# Fitting a minibinder to the helical face of a DUF1858 protein

The surface this binder covers is a largely helical patch of nonpolar side chains, with charged residues around its rim and a loop along one side. It belongs to a DUF1858 domain-containing protein from Phyllobacteriaceae. Every structure and outcome here is a computed prediction, and none comes from a binding experiment.

Target sequence: MKQRSSINPDMVVDEIMRKWPATVAVVLRHKMLCVGCPIGTFHTVTEACREHRVDEGDFLIELELTIRGER

Starting binder, 75 residues: SLNEITLEQLEEYFRVMENKFGIELTPYDEAIRAKMQEFIRQGFYEGAYVFAEELAKQMGLSESQVRELLRILEQ

Here is the predicted structure of the unmutated complex.
């Protein structure tokens, strides 16, 4: 059985934070919270990275490392 | 409970940060505050706590000042 990623880019960022609270720090470091944006709580990883001009691959790696406890 | 955080505790956290430590909140910091309130209302206290820890560290406060702020949320 191959080891698979805990997350994928179609997951909602808010759901990731709820499932793995330590990922809140990753979201905050990349400033991925929207100021005055009512739909920001529904953004997927892909949408949030596009909106905030963050490299999706790098963000996913950082999230996965945090989930595994490897910061 | 030991893990519960109330909105009143969060209010005191921000009051100390602003008034005792002289931190001026930016509009983005207010978005963080609103998100923490949302997490607390949903019972997601661990998420609110991680936000509080990271936010305090970003303000350039000393380790003892960060510790003081976090103690407000820890009961």

On the target, M17, P21, V24, A25 and L28 form the nonpolar patch, D14, R18 and R29 supply charges, and the loop presents K31 through V35. The binder meets them mainly with helices 2 and 3. Each trial mutates the parent, meaning the best design so far, and is compared with it.

## 1. Y28Q+Q42D

In binder helix 2, Y28 lies against target K31, L33 and V35 and hydrogen-bonds to the backbone of M32 and L33. Binder Q42 hydrogen-bonds to target R18. What follows from giving up the ring and adding an acid?

Result: The variant outperforms the start in silico and becomes the parent. Q28 keeps a hydrogen bond to the target L33 backbone, D42 forms a salt bridge with target R18, and binder F39 settles against target M17 and R18. The charge pair plausibly helps, although binder K35 now also sits near that arginine, and neither mutation is tested alone.

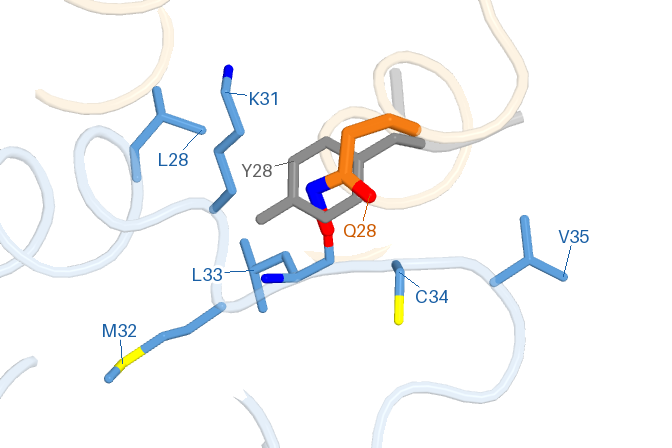
Y28Q beside target L28 and K31 through V35, with the old side chain gray, the new one orange and target residues blue. Dashes in these pictures mark polar contacts in a single prediction; some don't hold up in repeat predictions, and the text doesn't count them.

## 2. K35I+E54D

K35 in helix 2 pairs with target D14, touches L33 and lies near the like charge of R18. E54 in helix 3 rests on target A25 and L28 and pairs with R29. Can shorter side chains do these jobs?

Result: The pair is far inferior by the score and is dropped. I35 still touches target L33, and D54 target L28, but both salt bridges vanish, a likely cause. Aspartate keeps the charge of glutamate but apparently lacks the reach.

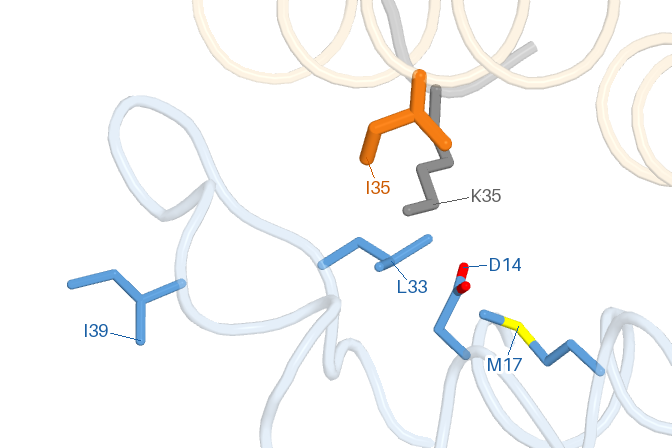
K35I with target D14, M17, L33 and I39.

## 3. G47A+F51L

In helix 3, G47 only grazes target P21 and V24, while F51 presses on target V24, L28 and L33. What if the first grows and the second shrinks?

Result: This design is superior by the score, and both mutations carry forward. L51 reaches the same residues as the ring did, A47 brushes target M17, P21 and V24, and binder F44 lets go of target M17 and P21. Alanine may steady the helix, or leucine may fit more easily.

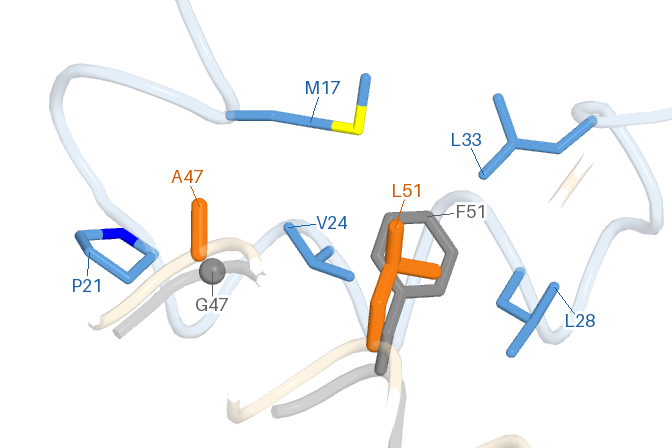
G47A+F51L facing target M17, P21, V24, L28 and L33.

## 4. L51A

Binder L51 sits against target V24, L28 and L33. What happens when it is cut back to a methyl group?

Result: Alanine outperforms leucine in silico and joins the parent. A51 hardly reaches target V24 and L28, but binder F39 now meets target V24, and V50 gains target A22 and A25. Binder Q58 stops packing against target L28. A small residue here seems to let its neighbours seat themselves on the patch.

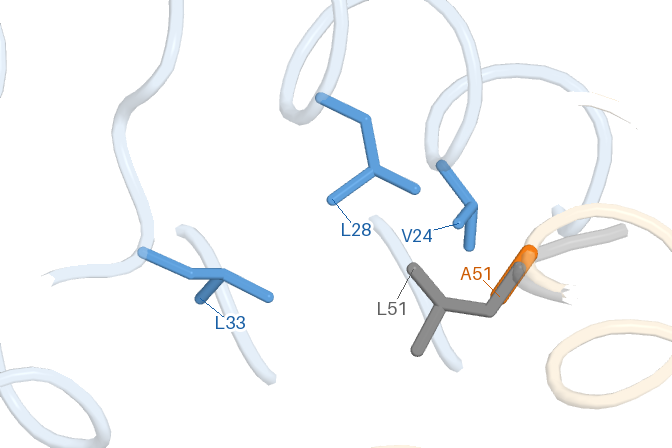
L51A opposite target V24, L28 and L33.

## 5. K35Y+A47M

Binder K35 bridges to target D14 and touches L33, while A47 skims target M17, P21 and V24. How do two large, uncharged replacements fare?

Result: The variant underperforms in silico, so the parent stays. M47 packs against target M17, R18, P21 and V24, but binder F39 loses target M17 and R18. Y35 keeps target L33 without the salt bridge. The lost charge pair, or methionine competing with F39, could be responsible.

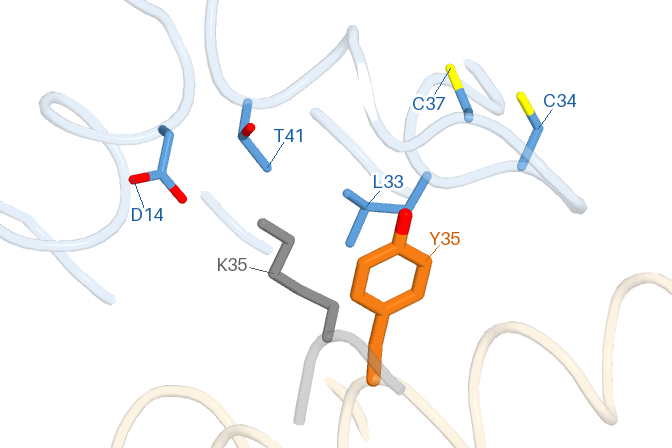
K35Y with target D14, L33, C34, C37 and T41.

## 6. P27T

P27, early in binder helix 2, touches V35 in the target loop. Does it matter if threonine takes over?

Result: The two are level by the score, and proline stays. T27 also touches target V35, which suggests that this edge contact does not need the proline ring.

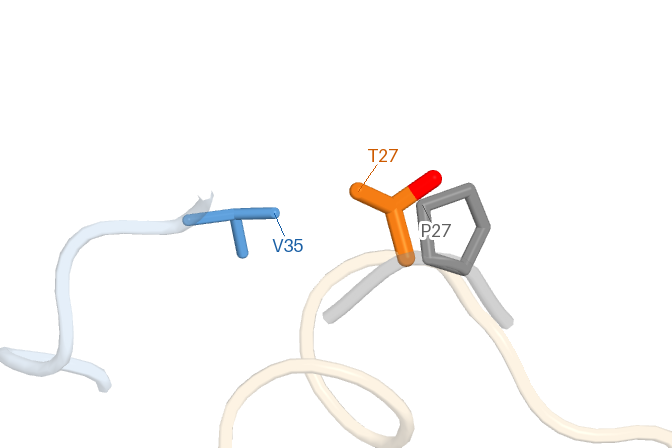
P27T next to target V35.

## 7. F39P+A51I

F39 in helix 2 covers target M17, R18 and V24, and A51 lies lightly over target V24 and L28. What comes of removing bulk at one site and adding it at the other?

Result: The design underperforms badly in silico and is set aside. The binder shifts on the target, with P39 on target P21 and I51 on target V24, and D42 loses its bridge to target R18. Proline removes an aromatic surface and probably distorts the helix, while isoleucine may add crowding.

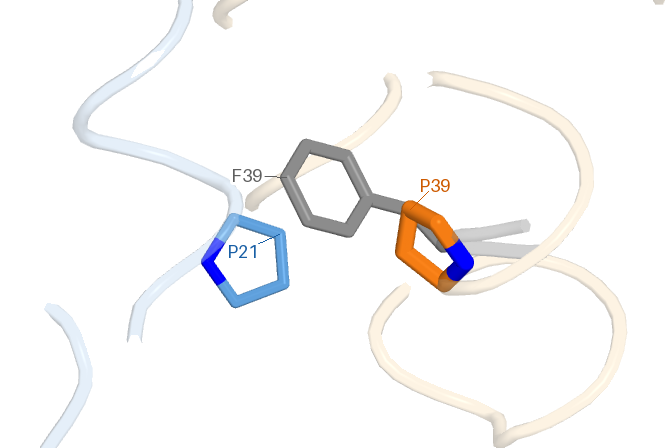
F39P near target P21, with the old binder laid onto the new pose.

## 8. A31R

A31 in helix 2 makes only glancing contact with target C34 and V35. What does a long, positive side chain do here?

Result: It ties with the parent in silico and is not kept. R31 hydrogen-bonds to the backbone of target C37, but the cost of ordering a flexible side chain may cancel that gain.

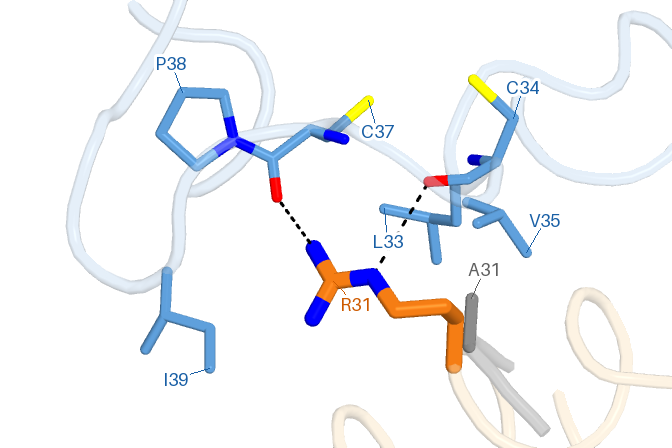
A31R beside target L33, C34, V35, C37, P38 and I39.

## 9. A51W+E54I

Binder A51 scarcely meets target V24 and L28, and E54 contacts target A25, L28 and R29. How does the nonpolar patch receive two more hydrophobic side chains?

Result: By the score, the variant is inferior by a wide margin, and the parent stands. W51 spreads over target M17, V24, L28 and L33, and I54 over target V24, A25 and L28. Yet the bridge to target R29 is gone, as are the contacts that binder F39 and V50 gain in trial 4. Tryptophan may prop its neighbours away, though the lost charge could matter as much.

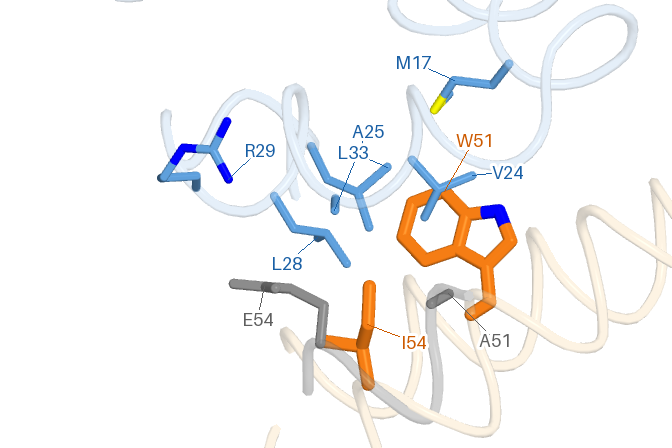
A51W+E54I with target M17, V24, A25, L28, R29 and L33.

## 10. Q28I+V50I

Binder Q28 hydrogen-bonds to the target L33 backbone, and V50 in helix 3 nestles among target P21, A22, V24 and A25. What does isoleucine bring to each?

Result: The score is essentially unchanged, and neither mutation is adopted. I28 trades the hydrogen bond for contact with target K31, while I50 holds the same patch except target A22. Both sites appear to allow some variation.

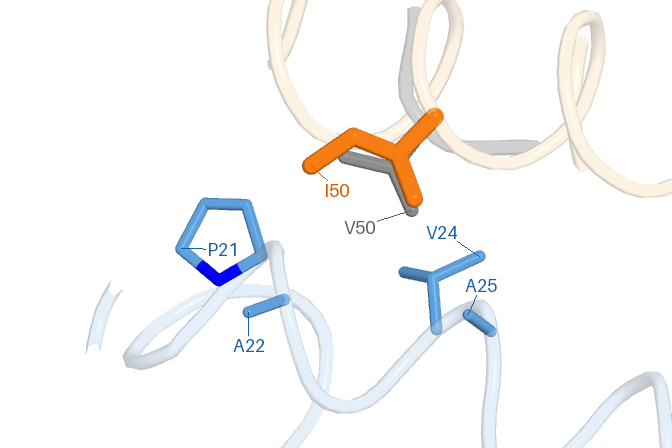
V50I over target P21, A22, V24 and A25.

## 11. Q28L

Leucine cannot make the side-chain hydrogen bond that binder Q28 offers to the backbone of target L33. How do the two compare?

Result: They perform alike in silico, so glutamine remains. The leucine lies against target K31, L33 and V35, and this nonpolar contact may make up for the bond.

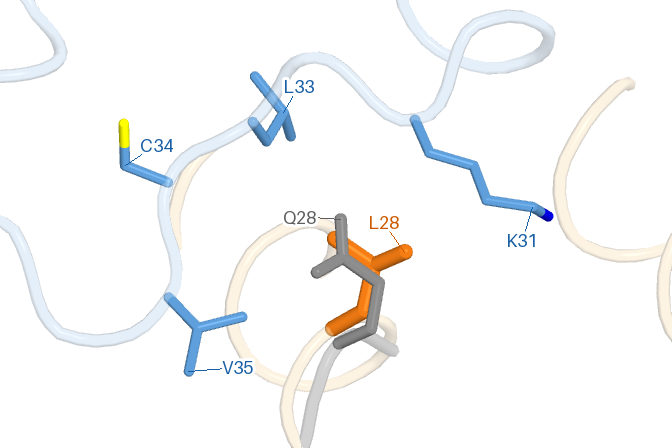
Q28L beside target K31, L33, C34 and V35.

## 12. A51G

The methyl group of binder A51 just brushes target V24 and L28. What if it goes too?

Result: Glycine matches alanine by the score, and the parent is retained. G51 stays at the fringe of the same residues, while binder Q28 gains target V35 and A47 gains target P21. Alanine has presumably relieved any crowding already.

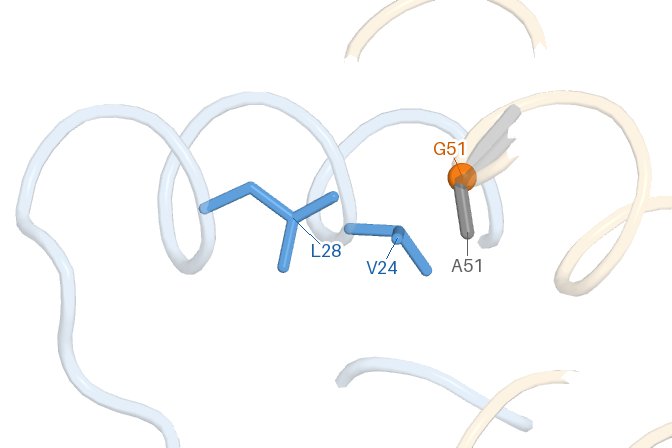
A51G opposite target V24 and L28.

## 13. I32V+E46R

I32 in helix 2 touches target L28, and E46 in helix 3 touches target P21. What is the effect of trimming one and reversing the charge of the other?

Result: The variant is on a par with the parent in silico and is not carried forward. Both contacts persist. The contact with target P21 probably depends on side-chain carbons, which either charged residue can supply.

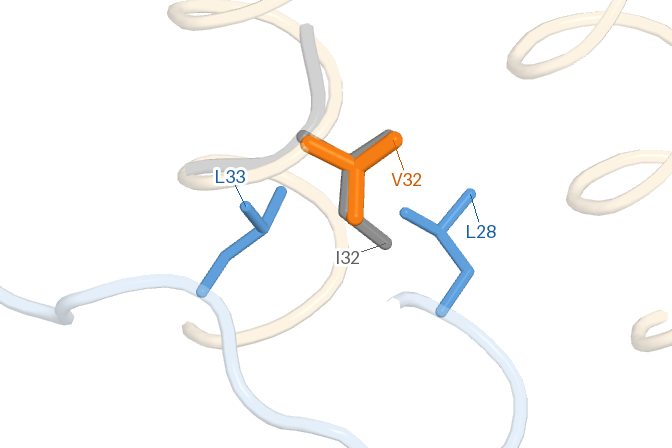
I32V with target L28 and L33.

## 14. R67E

R67, in binder helix 4, has no lasting contact with the target. Does a charge reversal register from there?

Result: The score hardly moves, and arginine stays. E67 finds no steady partner either, as expected for a position outside the interface.

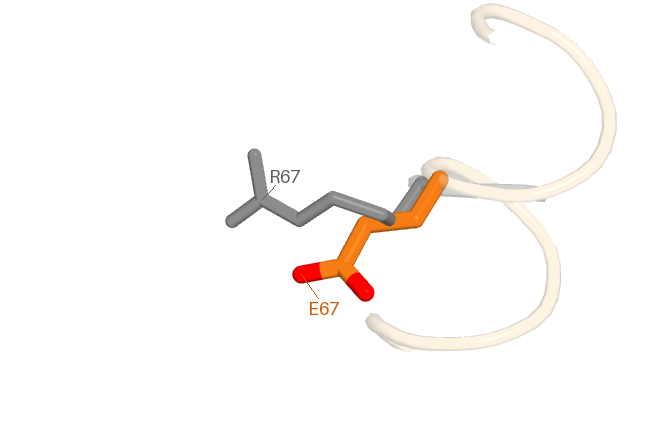
R67E, with no target residue close enough to draw.

## 15. F44R+E54Q

F44, in the loop between binder helices 2 and 3, leans on target R18. E54 lies on target A25 and L28 and bridges to R29. What happens when both changes make the binder more positive?

Result: The design is greatly inferior by the score and is discarded. The binder cannot be placed reliably on the target, so there are no new contacts to interpret. Repulsion from target R18 and loss of the R29 bridge are reasonable guesses.

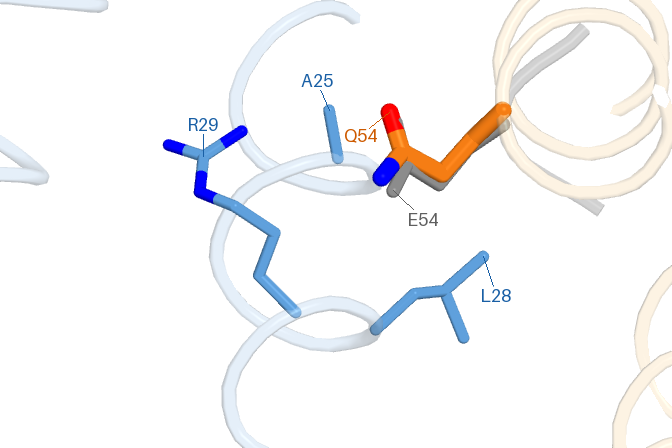
E54Q with target A25, L28 and R29.

## 16. Q28F

Binder Q28 holds the target loop through the backbone of L33. How does an aromatic ring serve in its place?

Result: Phenylalanine draws level in silico, leaving the parent as it is. Like leucine, it covers target K31, L33 and V35, again suggesting that packing and hydrogen bonding are interchangeable here.

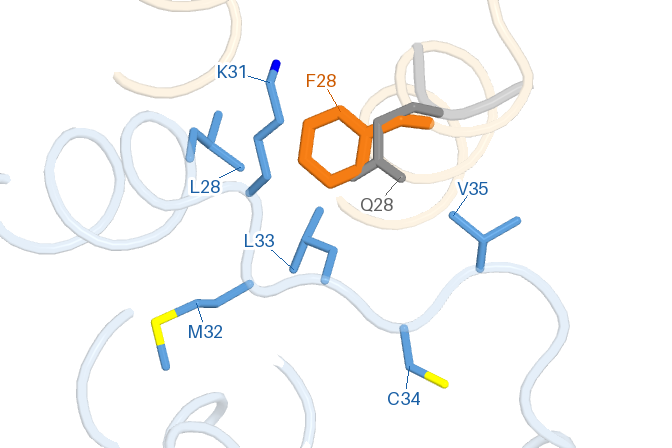
Q28F beside target L28 and K31 through V35.

## 17. E38Y+F44W

E38 in helix 2 sits near the like charge of target D14 but also bridges to target R18, on which binder F44 rests. What do larger aromatics do in this charged corner?

Result: They underperform heavily in silico and are not kept. Y38 only skims target D14 and T41, and W44 lies on target D14 and R18. That arginine loses its bridge to binder position 38 and its packing with binder F39 and D42, which likely outweighs any relief of repulsion.

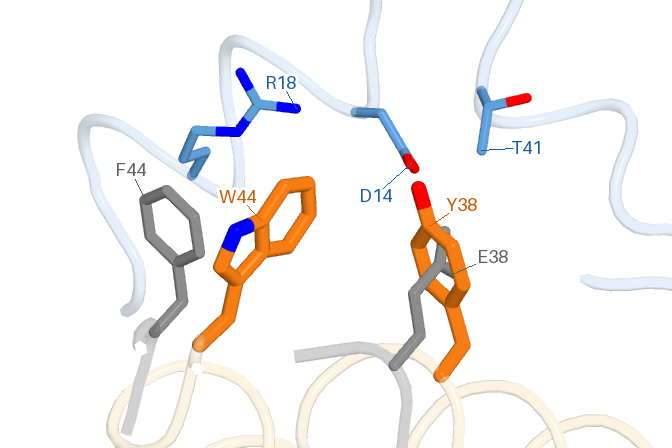
E38Y+F44W around target D14, R18 and T41.

## 18. F44P

The ring of binder F44 rests against target R18. How does the binder's loop respond to proline?

Result: The variant is comparable by the score, and phenylalanine remains. P44 still touches target R18, and binder A47 gains target P21. Binder D42 loses its bridge to R18, while the backbone of binder G43 gains a hydrogen bond to that arginine, perhaps in compensation.

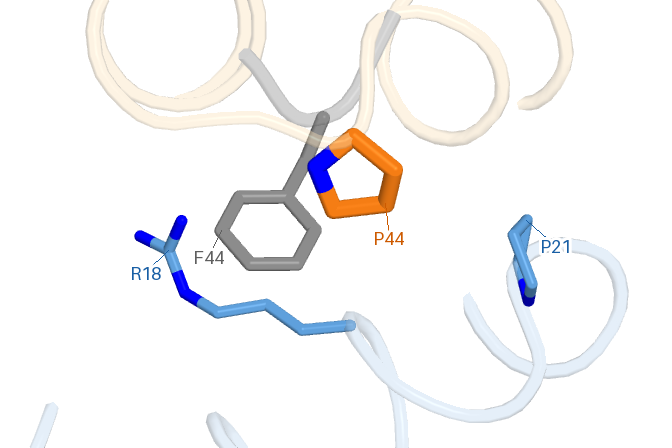
F44P with target R18 and P21.

## 19. Q28K

The amide of binder Q28 hydrogen-bonds to the backbone of target L33. What changes with a positively charged donor?

Result: Lysine and glutamine are about even in silico, so the parent holds. K28 bonds to the backbone of target K31 instead, apparently an equivalent exchange.

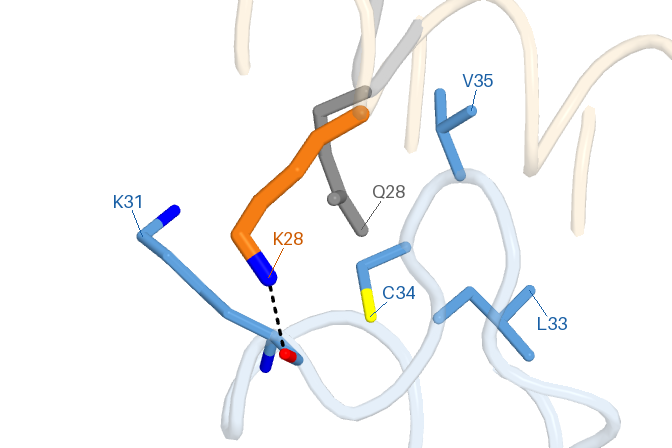
Q28K beside target K31, L33, C34 and V35.

## What this target wants from a binder

The best design is the one from trial 4. It differs from the start by Y28Q+Q42D+G47A+F51A and is far superior to it by the score, with a confidently predicted interface.

Final sequence: SLNEITLEQLEEYFRVMENKFGIELTPQDEAIRAKMQEFIRDGFYEAAYVAAEELAKQMGLSESQVRELLRILEQ

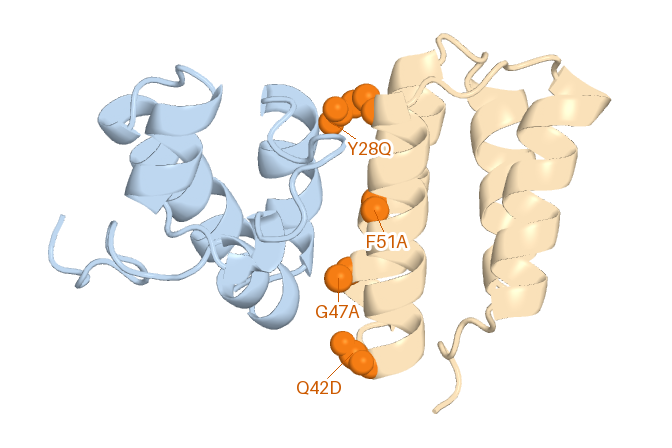
The final complex, with the target pale blue, the binder pale orange and side chains that differ from the start as orange spheres.

At the centre, the predictions favor nonpolar side chains with room to settle: binder F39 on target M17, R18 and V24, valine or isoleucine at binder position 50 on target P21, V24 and A25, and either of those at position 32 on target L28. Binder position 51 is best kept small. Alanine outperforms leucine in the only improvement traced to a single mutation, and glycine does about as well.

At the rim, they favor complementary charges: binder K35 against target D14, E54 against target R29, and E38 and D42 around target R18. Every variant that replaces K35, E38 or E54 underperforms, although each carries a second mutation. The D42 bridge seems replaceable when a backbone hydrogen bond steps in. Binder position 28 accepts varied side chains, and positions 27, 31, 46 and 67 tolerate the changes tried.

The predictions argue against bulk at binder position 51 and, on the evidence of paired mutations, against removing those rim charges, placing proline at 39, or putting arginine or tryptophan at 44. Larger side chains at 47 and 51 make more contacts of their own while neighbours lose theirs, so judge each mutation by how the whole face is predicted to fit.